# Antibody Fv variants against a COQ10 START domain-containing protein

The target is the coenzyme Q-binding protein COQ10 START domain-containing protein from Actinokineospora.

Target sequence: MCHYSHTATAAVPADEVFAYLADVRHLPEFFPRMVSAEPVGEQPSGNREVAIETDVDGERVAAKAWVLVDPETRSLRWGADGPNDYHGCLQVTDIGAGECSIEVSLHTARTDDPDVQSGIEMTVAQLTQAVAAA

Starting Fv, numbered sequentially along each chain: VH: EVQLQESGAELMKPGASVKISCKATGYKFTNYFMEWIKQRPGHSLEWIGEIVPANGVAYYNEKVKGKVTFTADASSNTAYMQLSSLTSEDSAVYYCARKKIILDYWGQGTTLTVSS VL: DIELTQSPATLSVTPGDSVSLSCRASQSVVSYLHWYQQKSHESPRLLIKYAKTLASGIPSRFSGSGSGTDFTLSINSVETEDFGVYFCQQTLDTLLTFGGGTKLDIK

All structures and effects described here come from computation, and none has been measured experimentally.

## Light Leu92Lys

With Leu92Lys in light CDR-L3, predicted affinity decreases. Leucine rests against target Pro71, whereas lysine only grazes it, and light Tyr32 also loses contact with target Asp15. A flexible, charged side chain is probably a poor partner for the nonpolar proline ring. The starting design remains the baseline.

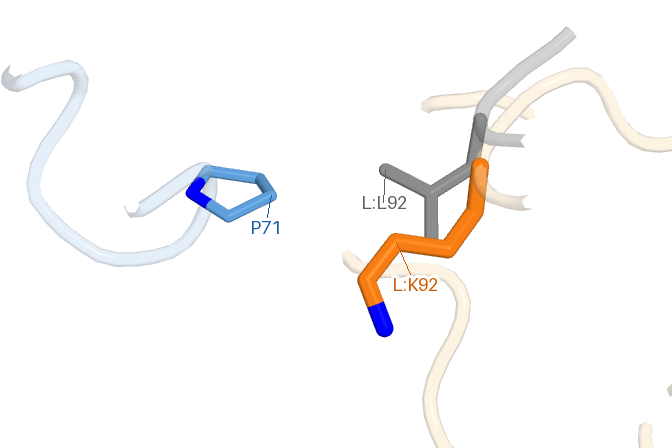
Light Leu92Lys beside target Pro71, with the old side chain in gray, the new one in orange and target residues in blue. Here and below, any dashes link polar atoms that lie close in one sampled model; the text goes by what most predictions agree on, which may be fewer bonds.

## Light Tyr32Gln

Tyr32Gln in light CDR-L1 gives a much poorer predicted binder. The tyrosine lies against Asp15 and Ala19 on a target helix, while glutamine leaves Asp15 and hardly reaches Ala19. This suggests that a narrow polar side chain cannot replace the broad face of the ring. Tyr32 is retained.

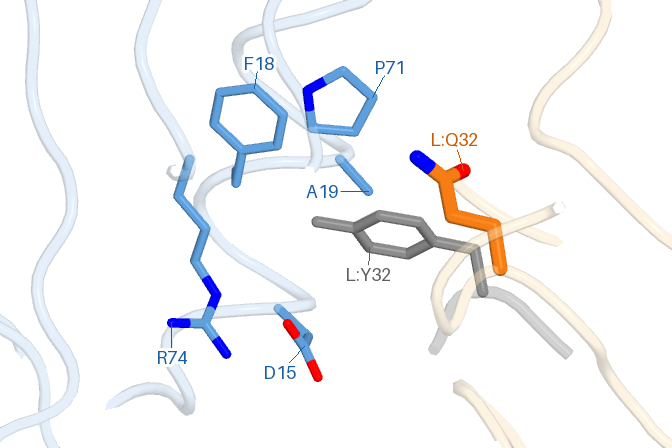
Light Tyr32Gln with target Asp15, Phe18, Ala19, Pro71 and Arg74.

## Heavy Lys28Thr and Val57Lys

Predicted binding is improved by Lys28Thr in heavy CDR-H1 together with Val57Lys in CDR-H2. Neither residue at position 28 makes a steady target contact here. Val57 packs against target Glu38, which the new lysine only brushes. A positive charge near that glutamate may help, but no salt bridge appears, and the contacts do not explain the gain. Both edits enter the baseline.

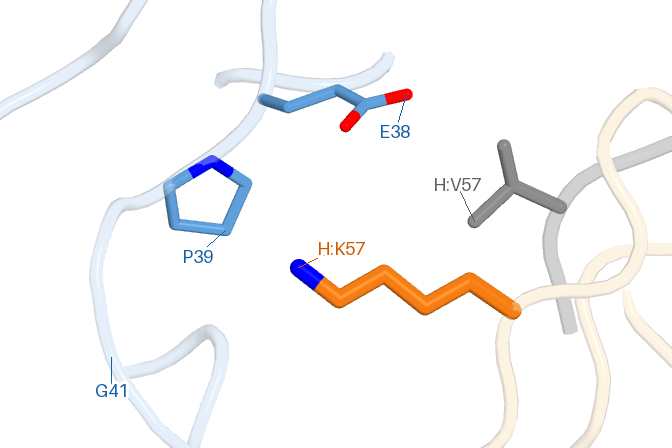
Heavy Val57Lys with target Glu38, Pro39 and Gly41.

## Heavy Ile101Thr

The modelled interaction gets stronger with Ile101Thr in heavy CDR-H3. Threonine packs against target Ala19 and Tyr20, just as isoleucine does, so the contacts offer no clear cause. A smaller, more polar side chain that keeps its beta branch may fit this helical surface more comfortably. The edit is carried forward.

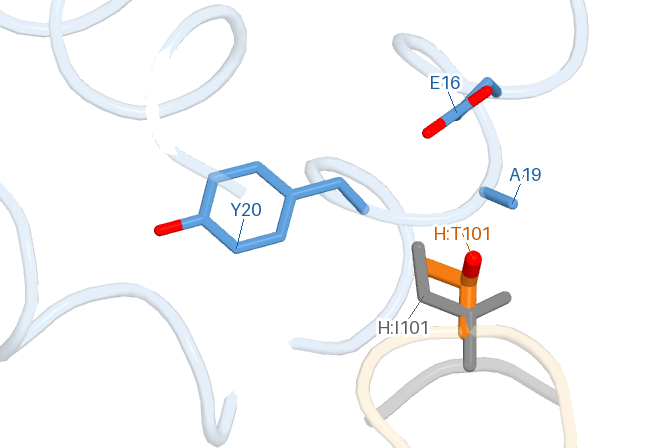
Heavy Ile101Thr with target Glu16, Ala19 and Tyr20.

## Heavy Pro53Thr

Pro53Thr in heavy CDR-H2 is computed to be favorable. Position 53 has no steady target contact before or after, and the differences appear at heavy Lys100. That lysine gives up its salt bridge to target Glu29 and its packing on Ala134, and instead hydrogen-bonds to the backbone of Ala130 and Ala133, near the target's C terminus. Removing the proline may relax the loop and let the interface settle differently. This variant becomes the baseline.

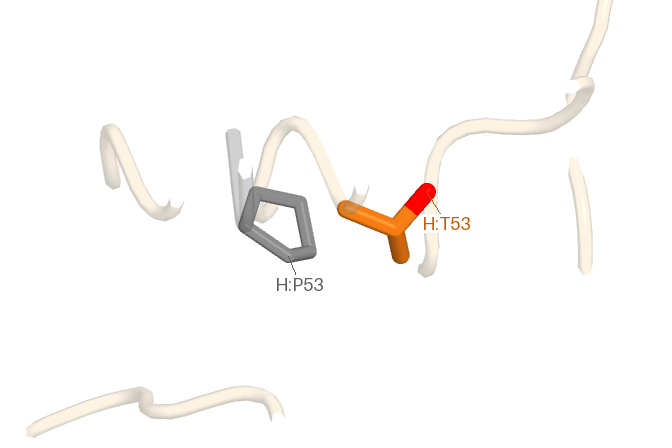
Heavy Pro53Thr, with no target residue near enough to be drawn.

## Heavy Glu50Tyr and light Tyr32Ser

Combining Glu50Tyr in heavy CDR-H2 with Tyr32Ser in light CDR-L1 sharply reduces predicted binding. In the baseline, Glu50 forms a salt bridge with target Arg25 and Tyr32 contacts target Asp15. The variant cannot be placed reliably on the target, so its contacts are unknown. Loss of the acid, loss of the ring or both could be responsible, and neither edit is kept.

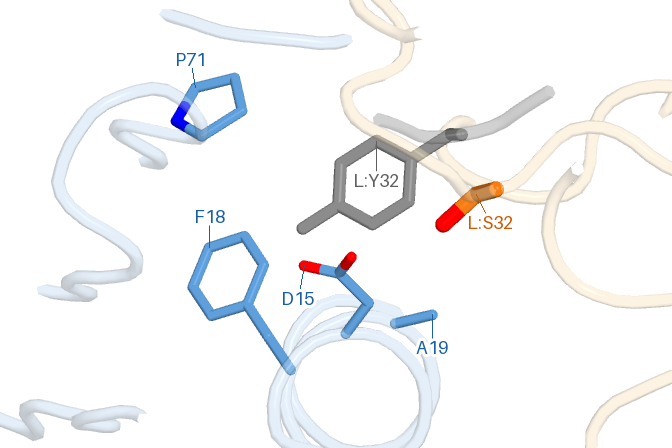
Light Tyr32Ser with target Asp15, Phe18, Ala19 and Pro71.

## Light Tyr32Phe

Predicted binding is essentially unchanged by light Tyr32Phe. The tyrosine contacts target Asp15, whereas phenylalanine settles against Phe18 and Ala19 of the same helix. Set beside the glutamine variant, this implies that the aromatic ring matters and its hydroxyl is dispensable. The baseline keeps tyrosine.

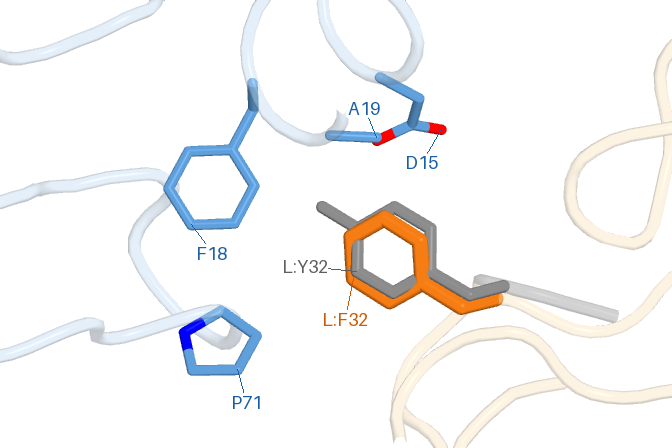
Light Tyr32Phe with target Asp15, Phe18, Ala19 and Pro71.

## Heavy Glu50Asp and Tyr59Ala

Predicted affinity increases when Glu50Asp and Tyr59Ala are made together in heavy CDR-H2. The shorter aspartate preserves the salt bridge to target Arg25, while alanine gives up most of the tyrosine's contact with that arginine. Elsewhere in the loop, heavy Val52 now packs against Arg25, Asn55 hydrogen-bonds to the backbone of target Val35, and Lys57 meets target Ser36.

The smaller side chains plausibly let the loop approach the target's strand more closely, although their individual contributions cannot be separated. Both join the baseline.

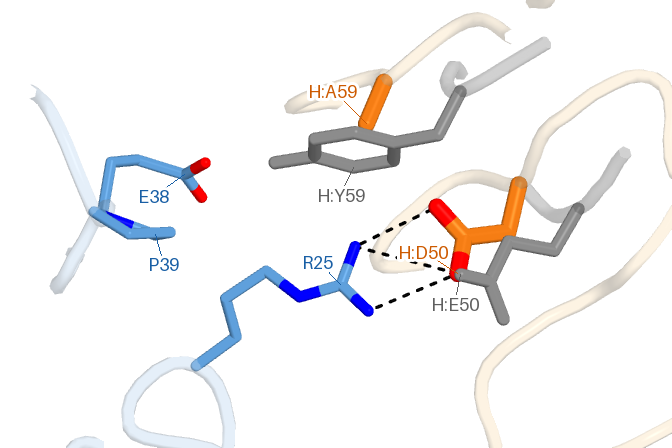
Heavy Tyr59Ala and Glu50Asp with target Arg25, Glu38 and Pro39.

## Heavy Asp50Gln and light Leu92Ala

Heavy Asp50Gln with light Leu92Ala is computed to be unfavorable. Glutamine still touches target Arg25, but a neutral hydrogen bond replaces the salt bridge, and alanine no longer reaches target Pro71. Heavy Lys57 gains a backbone hydrogen bond to Arg25. However, heavy Thr28 and Asn31 lose the hydrogen bonds they make in the baseline to the backbone of target Ala134, and heavy Lys100 leaves target Val131. Either the missing charge or the missing nonpolar contact could account for the decline. The baseline stands.

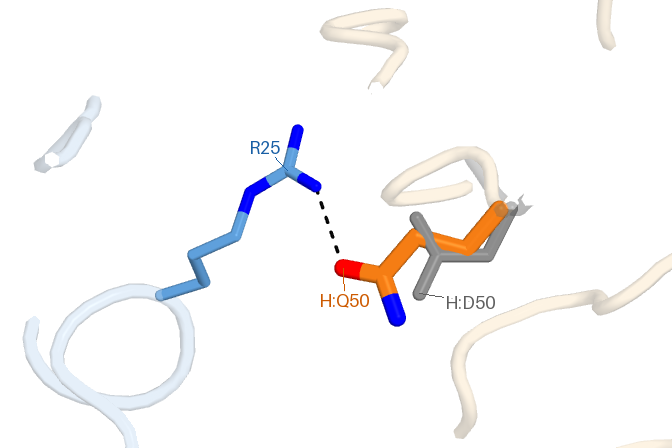
Heavy Asp50Gln beside target Arg25.

## Heavy Tyr32Ile and Thr101Ser

The variant carrying Tyr32Ile in heavy CDR-H1 and Thr101Ser in CDR-H3 is a poorer predicted binder. Heavy Tyr32 lightly touches target Ala133 and Ala134, and isoleucine brushes only Ala134. Serine keeps threonine's contacts with target Ala19 and Tyr20.

The larger changes lie nearby. Heavy Thr28 and Asn31 release Ala134, and heavy Lys100 loses its backbone hydrogen bond to target His26 while gaining a bond to the Val131 backbone. The tyrosine ring or the threonine methyl may help position these loops. Both edits are dropped.

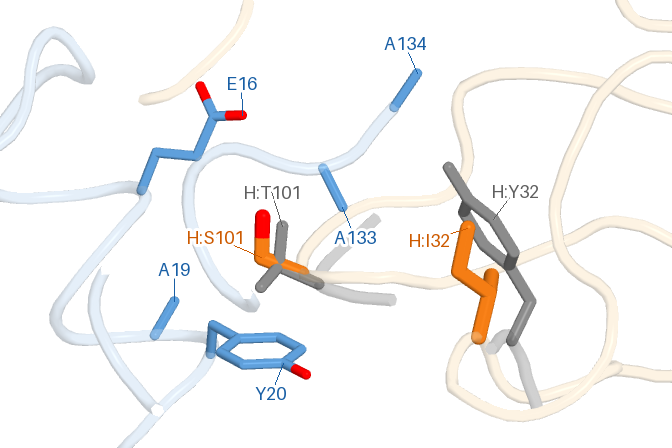
Heavy Thr101Ser and Tyr32Ile with target Glu16, Ala19, Tyr20, Ala133 and Ala134.

## Heavy Lys100Trp and light Leu92His

With Lys100Trp in heavy CDR-H3 and Leu92His in light CDR-L3, the modelled interaction gets much weaker. Tryptophan keeps the packing on target Tyr20 and Val131 and the backbone bond to His26, and it adds contacts with Glu16 and Ala134. It loses the lysine's hydrogen bonds to the Ala130 and Ala133 backbone, and heavy Thr28 and Asn31 detach from Ala134. Histidine, like leucine, rests on target Pro71.

Extra packing seems not to replace an amino group that can satisfy carbonyls at the end of a helix, though His92 may share the blame. The baseline is unchanged.

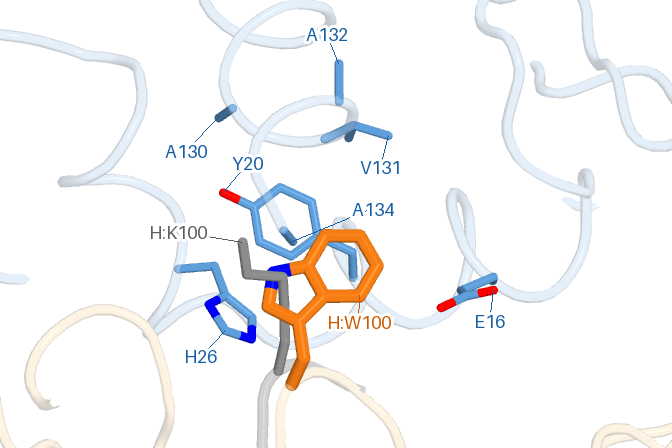
Heavy Lys100Trp with target Glu16, Tyr20, His26, Ala130, Val131, Ala132 and Ala134.

## Heavy Thr28Glu and Lys100Ile

Predicted affinity decreases steeply with heavy Thr28Glu and Lys100Ile. The Fv shifts on the target, and Ile100 lands on Ala80 and Asp81, away from the lysine's site at Tyr20 and the C-terminal helix. Glu28 finds no steady partner, and neither it nor heavy Asn31 bonds to target Ala134. Light Ser28 and Tyr32 also lose target Glu72 and Asp15, respectively.

Isoleucine offers no side-chain hydrogen-bond donor, and glutamate may be repelled by the terminal carboxylate, so either could loosen the original pose. Neither is adopted.

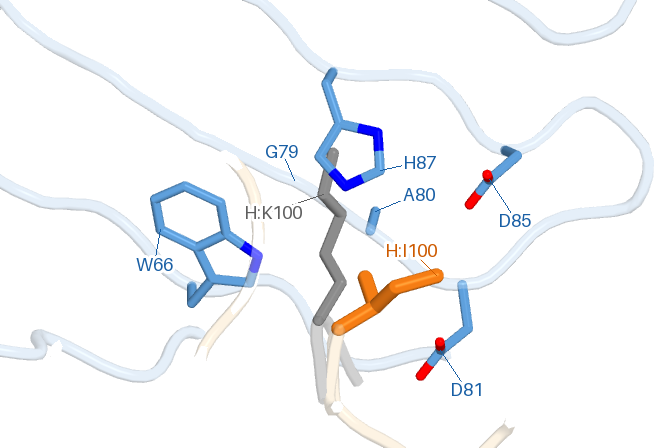
Heavy Lys100Ile, with the old binder laid onto the new pose, among target Trp66, Gly79, Ala80, Asp81, Asp85 and His87.

## Light Tyr50Val

Tyr50Val in light CDR-L2 is computed to be strongly unfavorable. Tyrosine spans target Asp15 and Glu16, whereas valine reaches only Asp15. Light Lys49 gains a salt bridge to Glu16, and light Tyr32 gains contacts with target Phe18 and Pro71. Across the interface, heavy Thr28, Asn31 and Asn55 lose their hydrogen bonds to the target backbone. The large tyrosine therefore appears to help seat the whole Fv, and it stays in the baseline.

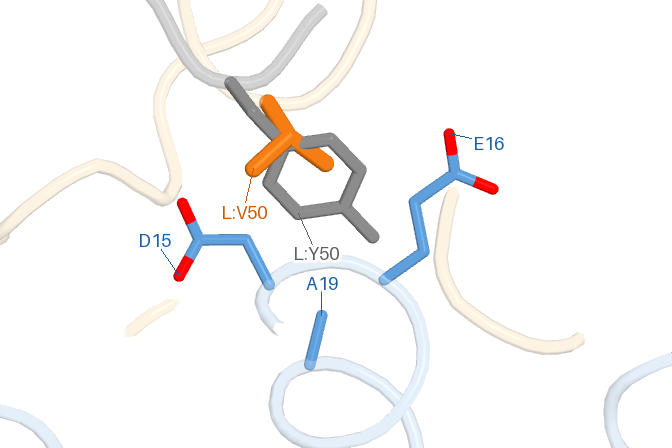
Light Tyr50Val with target Asp15, Glu16 and Ala19.

## Heavy Phe33Tyr and Lys57Ile

Predicted binding is greatly reduced by Phe33Tyr in heavy CDR-H1 with Lys57Ile in CDR-H2. Tyrosine keeps phenylalanine's packing on target Arg25 and His26, and adds hydrogen bonds to Asp23 and the His26 backbone. Isoleucine touches target Glu38 but loses Ser36.

Heavy Lys100 returns to target Glu29 and Ala134 and gives up the Ala130 backbone, while heavy Thr28 and Asn31 release Ala134. Light Tyr50 picks up target Ala19. The added hydroxyl may displace the neighboring loops, but the effect of Ile57 is not isolated. The baseline takes neither edit.

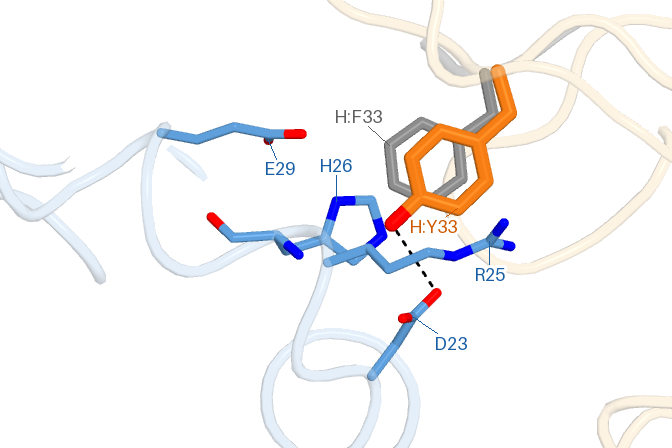
Heavy Phe33Tyr with target Asp23, Arg25, His26 and Glu29.

## Heavy Lys57Thr and light Tyr32Phe

Heavy Lys57Thr with light Tyr32Phe leaves predicted affinity about where it was. Threonine retains target Glu38 but not Ser36, and phenylalanine exchanges target Asp15 for Phe18 while keeping Ala19. Light Lys49 gains a salt bridge to target Glu16, and light Ser28 loses its hydrogen bond to target Glu72. Because Tyr32Phe alone is neutral on an earlier baseline, position 57 probably does not require a positive charge. The baseline is retained.

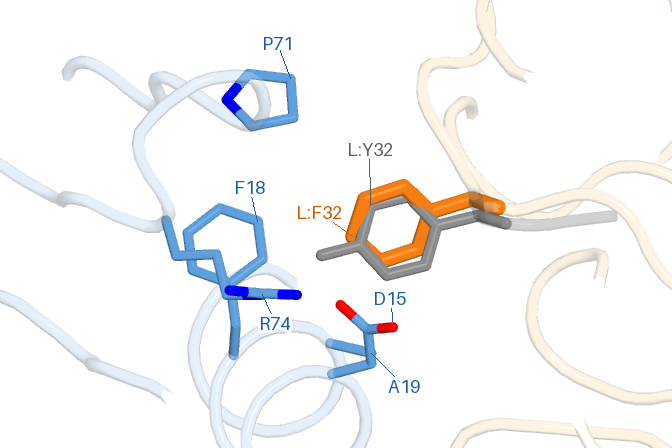
Light Tyr32Phe with target Asp15, Phe18, Ala19, Pro71 and Arg74.

## Final design

The best design carries heavy Lys28Thr, Glu50Asp, Pro53Thr, Val57Lys, Tyr59Ala and Ile101Thr, with the light chain unchanged. It is a far better predicted binder than the starting Fv, and its interface is modelled with confidence.

Final sequence: VH: EVQLQESGAELMKPGASVKISCKATGYTFTNYFMEWIKQRPGHSLEWIGDIVTANGKAAYNEKVKGKVTFTADASSNTAYMQLSSLTSEDSAVYYCARKKTILDYWGQGTTLTVSS VL: DIELTQSPATLSVTPGDSVSLSCRASQSVVSYLHWYQQKSHESPRLLIKYAKTLASGIPSRFSGSGSGTDFTLSINSVETEDFGVYFCQQTLDTLLTFGGGTKLDIK

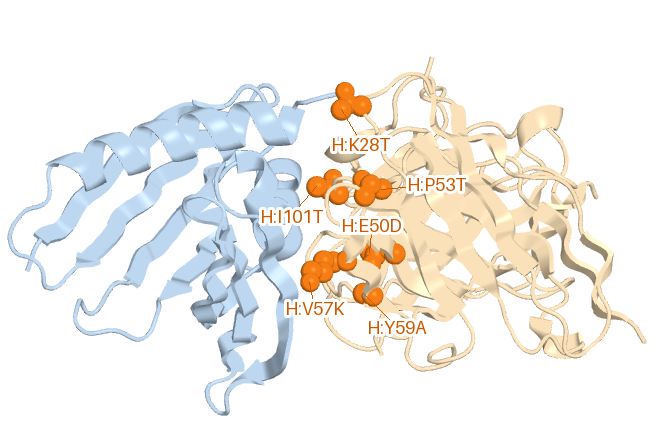
The final complex, with the target in pale blue, the binder in pale orange and side chains that differ from the start as orange spheres.

## What the predictions favor

At target Arg25, the predictions favor an acid at heavy 50, with heavy Phe33 and Val52 packing alongside. Short Asp50 and small Ala59 do well as a pair, with heavy Asn55 bonding to the target's Val35 backbone. At the target's C terminus, they favor hydrogen-bond donors: heavy Lys100 for Ala130 and Ala133, and heavy Thr28 and Asn31 for Ala134.

Along the target helix from Asp15 to Tyr20, the preferred partners are a tyrosine or phenylalanine at light 32, tyrosine at light 50 and a compact threonine at heavy 101. Leucine at light 92 suits target Pro71. Away from direct contact, threonine is favored over proline at heavy 53.

The edits to avoid are those that remove the light-chain rings or put lysine at light 92. On the less certain evidence of paired edits, the predictions also disfavor a neutral residue at heavy 50, a hydrophobic one at heavy 100 and tyrosine at heavy 33. New local contacts do not ensure better predicted binding, particularly when the hold on the target's C terminus is lost.